# Shaping a minibinder against a Papaver thioesterase domain

The target is a thioesterase domain-containing protein from Papaver, the poppies; the sequence shown may be a single domain. Its binding site joins a helical surface, rich in tyrosines and aliphatic side chains, to a neighbouring strand bearing several charged residues.

Target: MSSSTTNPQSSSSLYSSIISPEYSTENYLSWIYNTYLFLKRATVTLPDYSVKNGFFSDIIRDLLKVDRIERGRVACFFTVKSSVVNTYGTLHGGAVGVIAELVSLACARTFVAKDKDLFLGELSISYLAATGANVELEIEGCVARSGRNITTTSVDFRIKESRKMVYTARATFYATPVSNL

Starting binder, 71 residues: MNREDIYDLAELVLIQAEAAPRASPEGLEELRALFAFLVRKGERAPGLGPEEFRRLRARVARAVEEGLRRA

This is the structural model for those sequences.
Amino acid sequence: MSSSTTNPQSSSSLYSSIISPEYSTENYLSWIYNTYLFLKRATVTLPDYSVKNGFFSDIIRDLLKVDRIERGRVACFFTVKSSVVNTYGTLHGGAVGVIAELVSLACARTFVAKDKDLFLGELSISYLAATGANVELEIEGCVARSGRNITTTSVDFRIKESRKMVYTARATFYATPVSNL
Amino acid sequence: MNREDIYDLAELVLIQAEAAPRASPEGLEELRALFAFLVRKGERAPGLGPEEFRRLRARVARAVEEGLRRA
């Protein structure tokens, strides 16, 4: 190994997954922290579109619990409470949409460069099964592809105990430069 | 990062430490890096006394060590 670090990152890791270059690493860690805050609702640091959805998305964020945040991957738990079910006692399709968007954006933020804004361009959801009150879901989002200006993500919702997939979503984000340094 | 931010960051580190048995190898490296980040920011945080931070750091360090051991 030469010394140098040639390698650790070997790096299977790559680009910024290295977590080694001091400046890059610190900025990446800051993005991971800010992603946590975004999911937890501690501050609104993204474009203010979440303000427009305020009350309902606040309820969803309160119920969404972070499990893991890694580069390109976010996992959360969500328990279906009566506050988010429809008149049939199953999780509102709108709640699934909000969760899918939140987790998708969080995933993209762990992967896309810090100097870019992300804008949701498309969200597609497949509702594969209904889930009743008090069901615990495990929700996992992953970056599927990331190019210069476009990042796509997938989010799978599974019943925690049985691992049965009940919803799956795809999102496409456009990345545009942010001139702030 | 002020005192409240440091506690939020510590919470994240604790969550990642608990999830360590399920983490990828990159996730474990990230956990170590996040703990180091907590230490650096906590040492400079306005409103957070050194003794208070030492106690917080020790608590988080124990959780990180346990998480890494289980992974």

All structures and binding outcomes here come from computation, not experiment. Each candidate is built from the best design so far, the incumbent, and compared with it. Substitutions always refer to the binder.

## Helix 1 and the adjoining loop

The L12G/Q16Y/F37M variant's predicted grip on the target is far looser than before. In the starting design, L12 lies against target I32, Y33 and Y36, Q16 hydrogen-bonds to the target's I69 backbone, and F37 covers target E26, L29 and S30. The candidate has no reliable pose. Glycine removes a hydrophobic side chain and destabilizes helices, but all three changes are suspects.

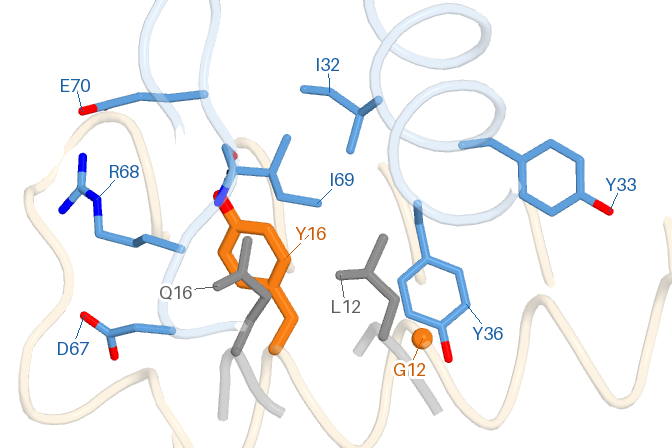
Q16Y and L12G near target I32, Y33, Y36 and I69, with old side chains gray, new ones orange and target residues blue. Here and below, any dashes link polar atoms that lie close in one sampled model; some don't hold up in repeat predictions, and the text doesn't count them.

Under D8E/A19S, the interface is predicted to become stronger. The longer E8 keeps the salt bridge to target K40 and now also rests against that lysine. A19 simply touched target R68, whereas S19 hydrogen-bonds to it and to the D67 backbone. Binder A23 and G27 also engage R68, while E11 leaves target Y36. Either substitution may be responsible, and both are carried forward.

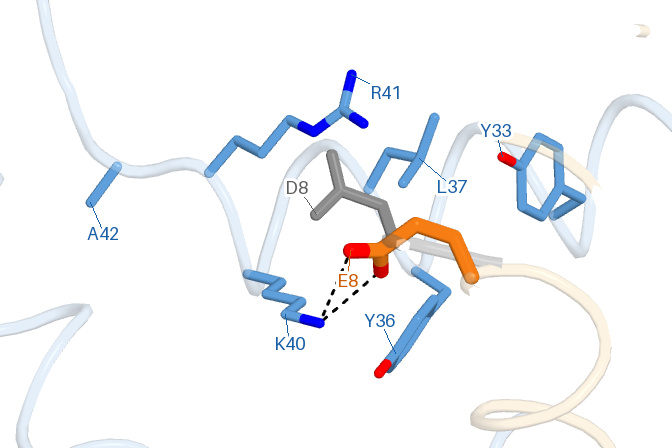
D8E beside target Y33, L37 and K40.

When you put D5M/S19Y/R40L into the binder, predicted affinity falls sharply. No dependable pose remains. In the incumbent, D5 makes a backbone hydrogen bond with target Y33, and R40 pairs with target E26. Leucine cannot form that salt bridge, and tyrosine may be too large for serine's place against the strand.

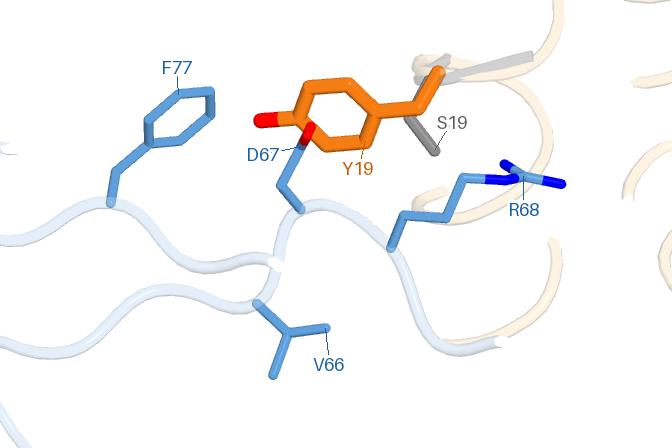
S19Y near target D67 and R68, with the variant laid onto the earlier design's pose.

Following L9I/A23W, the modelled complex shows greatly impaired binding. L9 had contacted target Y33, and A23 target R68; the candidate's placement is uncertain. Tryptophan could crowd the arginine, while branched isoleucine could fit helix 1 less well.

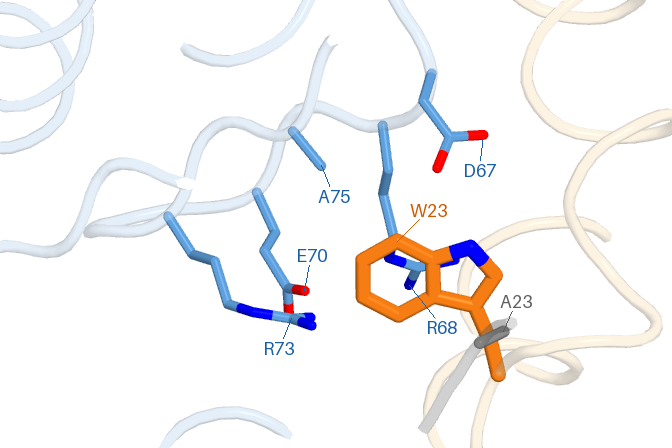
A23W near target R68, E70 and R73.

## Helix 2 and the charged margins

The L31F/R40Q variant, modelled with the target, is seemingly no different as a binder. F31 only grazes target R68, from a position with no steady contact before. Q40 gives up the salt bridge to target E26, suggesting that this pair is dispensable, although a new bond from binder E30 to the target's R71 backbone may compensate. Neither substitution is kept.

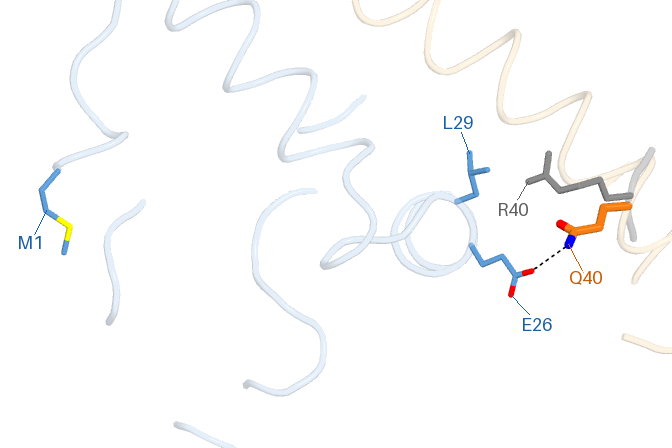
R40Q near target E26 and L29.

For G27K/R32H, the prediction is a large impairment. G27 made a backbone hydrogen bond with target R68, while R32 had no lasting contact. No trustworthy pose emerges, perhaps because lysine brings bulk and positive charge close to that arginine.

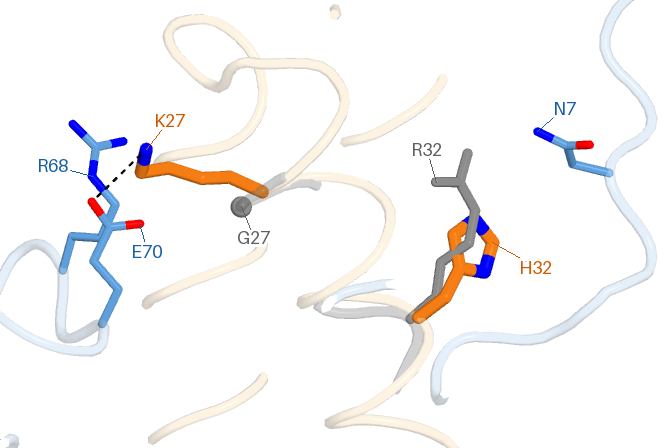
G27K and R32H with target N7, R68 and E70.

The E29M/R40G variant's computed grip is much looser. E29 only brushed target Y15, and R40 has already been replaced without evident cost, so the old contacts hardly explain the lack of a convincing pose. Glycine may destabilize helix 2.

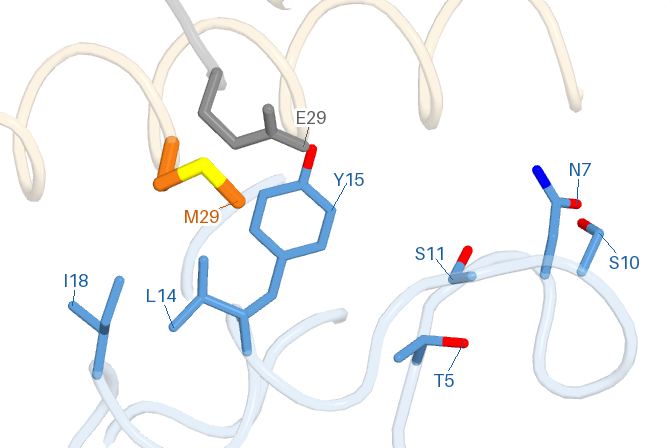
E29M near target L14, Y15 and I18.

Under R22I/R40Q, the interface is expected to weaken. I22 touches target R68 and makes a backbone hydrogen bond with R73, but forfeits the salt bridge to D67. Q40 again loses target E26. Since R40Q was tolerated alongside L31F, the loss of R22 is the likelier cause.

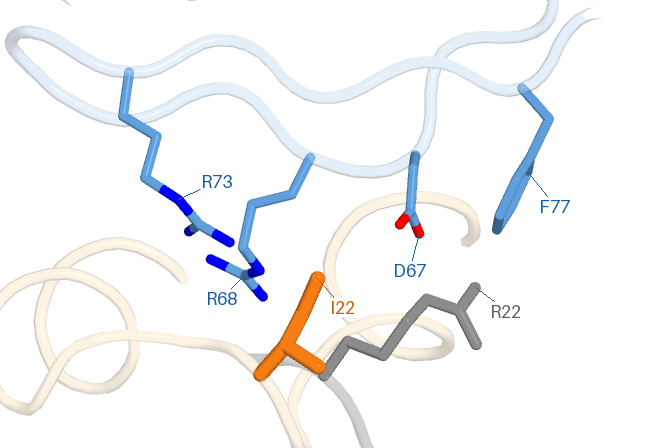
R22I near target D67, R68 and R73.

With S19E/G27Q in the binder, predicted affinity drops steeply. Both original residues are small and hydrogen-bond with target R68. Their longer replacements yield no credible pose, plausibly through crowding, and E19 would also bring a negative charge near target D67.

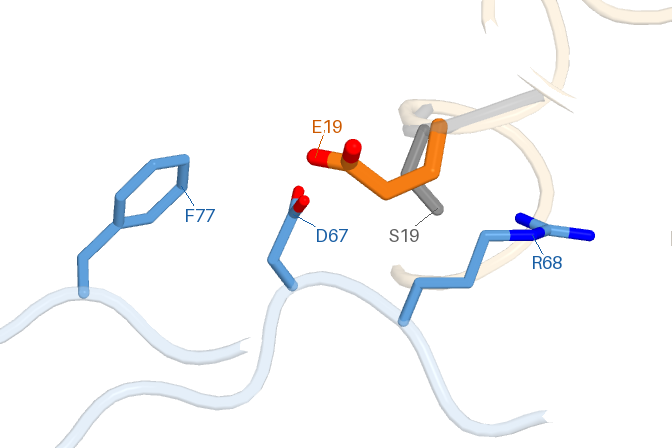
S19E near target D67 and R68, with the variant laid onto the earlier design's pose.

Following L34F/K41Q, computed binding is severely impaired. L34 had rested on target L29, and K41 paired with target E26. Phenylalanine may overfill the hydrophobic contact, and glutamine removes the charge; without a reliable pose, the effects cannot be separated.

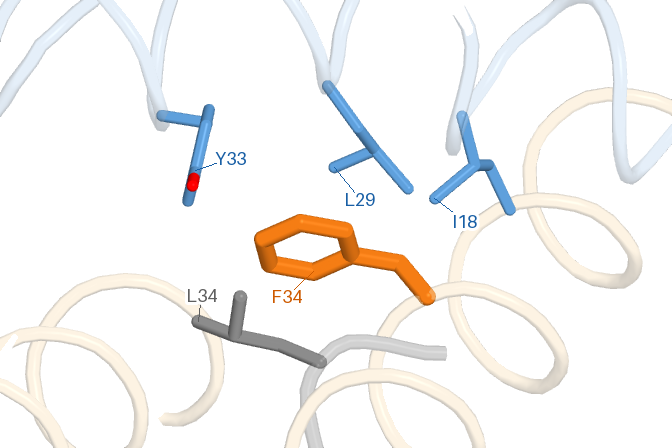
L34F near target I18, L29 and Y33.

## The tyrosine face and the strand edge

The E8Q/Q16A variant is, in the model, a much weaker binder. Q8 cannot keep the salt bridge to target K40, and alanine lacks the amide with which Q16 can bond to the target's I69 backbone. Polar contacts are thus at stake on both sides of the site, and no clear pose is found.

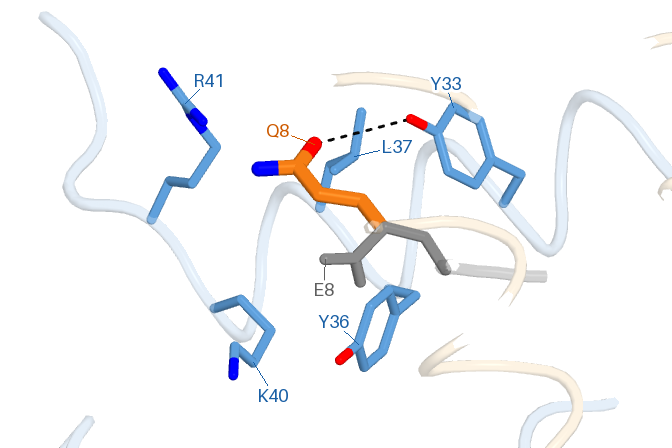
E8Q near target Y33, L37 and K40.

For E8D/L12W/S24V, the forecast is a major impairment. The candidate cannot be placed with confidence. D8 merely restores the starting residue, so suspicion falls on the others: tryptophan may not fit among target I32, Y33 and Y36, and valine lacks the hydroxyl that S24 offered target E70.

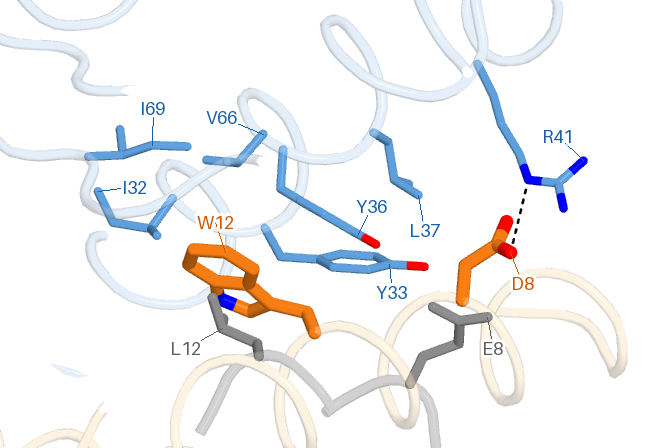
L12W and E8D near target I32, Y33, Y36 and L37.

The A23S/E30Q variant's predicted grip is tighter than before. Q30 retains the hydrogen bond to target Y28, adds contact with I32 and bonds to the I69 backbone. Unlike a carboxylate, its amide can donate a hydrogen bond, which may explain the gain. S23 only skims target R68 and E70, and binder Q16 and S19 lose bonds to R68. This candidate becomes the incumbent.

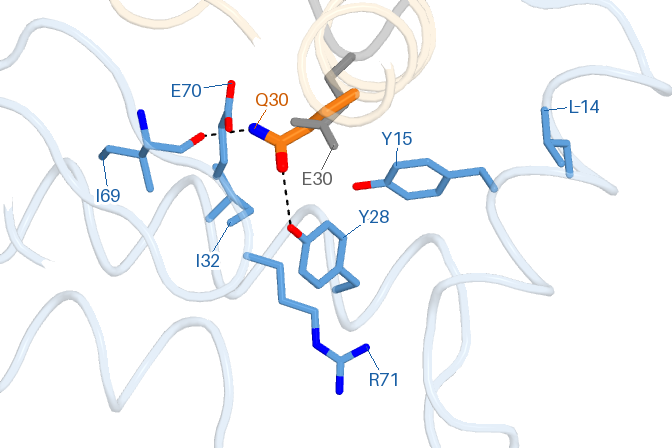
E30Q near target Y28, I32 and I69.

## Around the rim of the site

Under D5E/E26M, the modelled interface becomes neither stronger nor weaker. E5 preserves the hydrogen bond with target Y33, as expected for a backbone contact. Binder position 26 trades target I18 for Y23 with no evident benefit, and the incumbent stays.

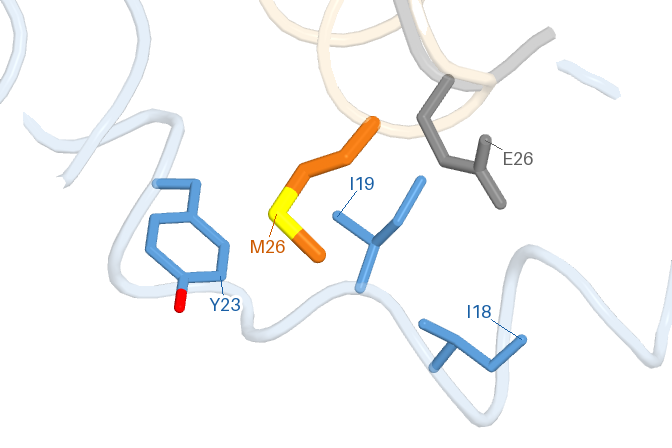
E26M near target I18, I19 and Y23.

When you introduce A36I/E43T, predicted affinity holds. Neither position had a steady contact. I36 now reaches target Y15 as binder E29 loses it, while T43 remains uninvolved. The pair is not retained.

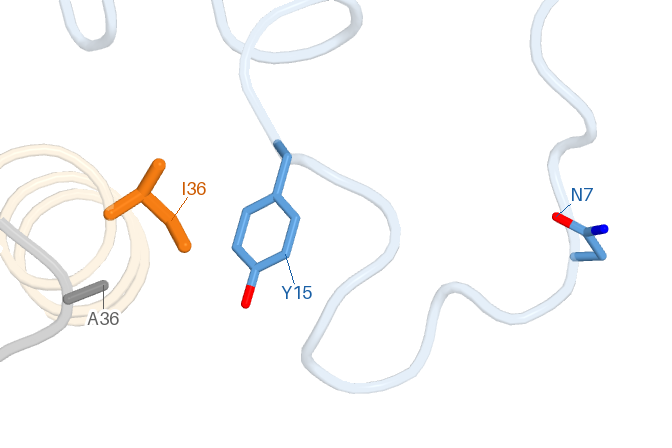
A36I near target N7 and Y15.

Following I15M/R22E, the complex shows far poorer predicted binding. The pose shifts, and M15 keeps target Y36 but loses V66 and D67. E22 abandons the D67 salt bridge and lies near target F77 and the like-charged E136. Binder S19 also loses D67, and L12 loses I32. Charge reversal plausibly dislodges this end of the helix, though methionine may contribute.

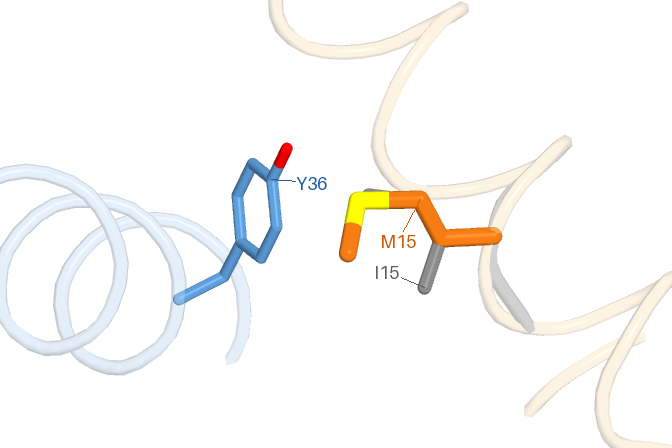
I15M beside target Y36, with the old binder laid onto the new pose.

The S23A/E29L/A33G variant, modelled in complex, is seemingly a stronger binder. The pose shifts here too. Restored A23 lies against target R68, and binder Q16 regains R68 and bonds to the D67 backbone. L29 leaves target Y15 and only grazes S20 and Y23, while G33 brushes target Y23 and L29, where alanine sat against the latter. The gain may come from reseating against the strand, with no single substitution isolated. All three are carried forward.

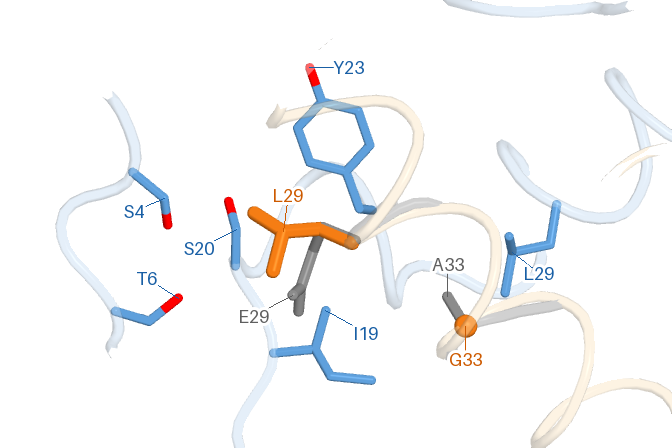
E29L and A33G near target S20, Y23 and L29, with the old binder laid onto the new pose.

For E8Y/L68I, the prediction is a probable wash. Y8 surrenders salt bridges to target K40 and R41, keeps Y33 and gains L37 and V44, while binder E11 recovers target Y36. These contacts may offset the lost charge pairing. Binder position 68 remains outside the interface, and the incumbent stands.

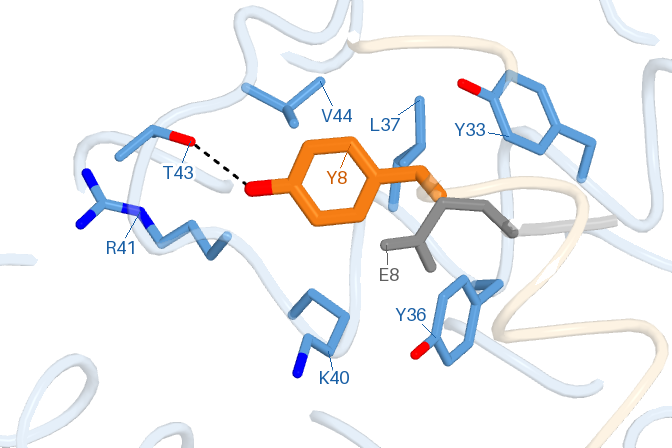
E8Y near target Y33, L37, K40 and V44.

## What the target asks of a binder

The best design carries D8E/A19S/E29L/E30Q/A33G. It has a confidently modelled interface and is predicted to bind far better than the starting design.

Final binder: MNREDIYELAELVLIQAESAPRASPEGLLQLRGLFAFLVRKGERAPGLGPEEFRRLRARVARAVEEGLRRA

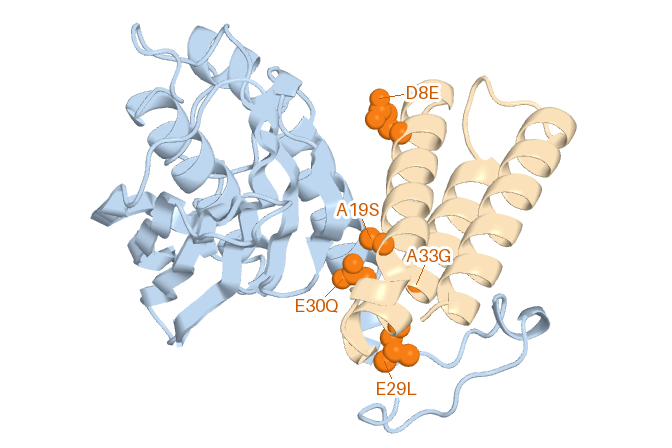
The final complex, with the target pale blue, the binder pale orange and side chains that differ from the start as orange spheres.

Because substitutions come in groups, preferences at single positions are inferences. The predictions favor a hydrophobic core of binder L9, L12, I15, L34 and F37, covering target L29, I32, Y33, Y36 and V66. Candidates that resize or reshape these side chains all fare badly in the models.

Along the target strand from D67 to E70, the predictions favor hydrogen bonding and a close fit: glutamines at binder positions 16 and 30, serines at 19 and 24, and small residues at 23 and 27. At the margins, they favor binder R22 opposite target D67 and K41 opposite target E26. Position 8 can use glutamate against target K40 and R41, or tyrosine against the nearby nonpolar surface.

Extra hydrophobic bulk at binder positions 26, 31 and 36 brings no predicted gain. The changes to avoid are large side chains near target R68 at positions 19, 23 and 27, loss of the positive charge facing target D67, and either a hole or excess bulk at position 12.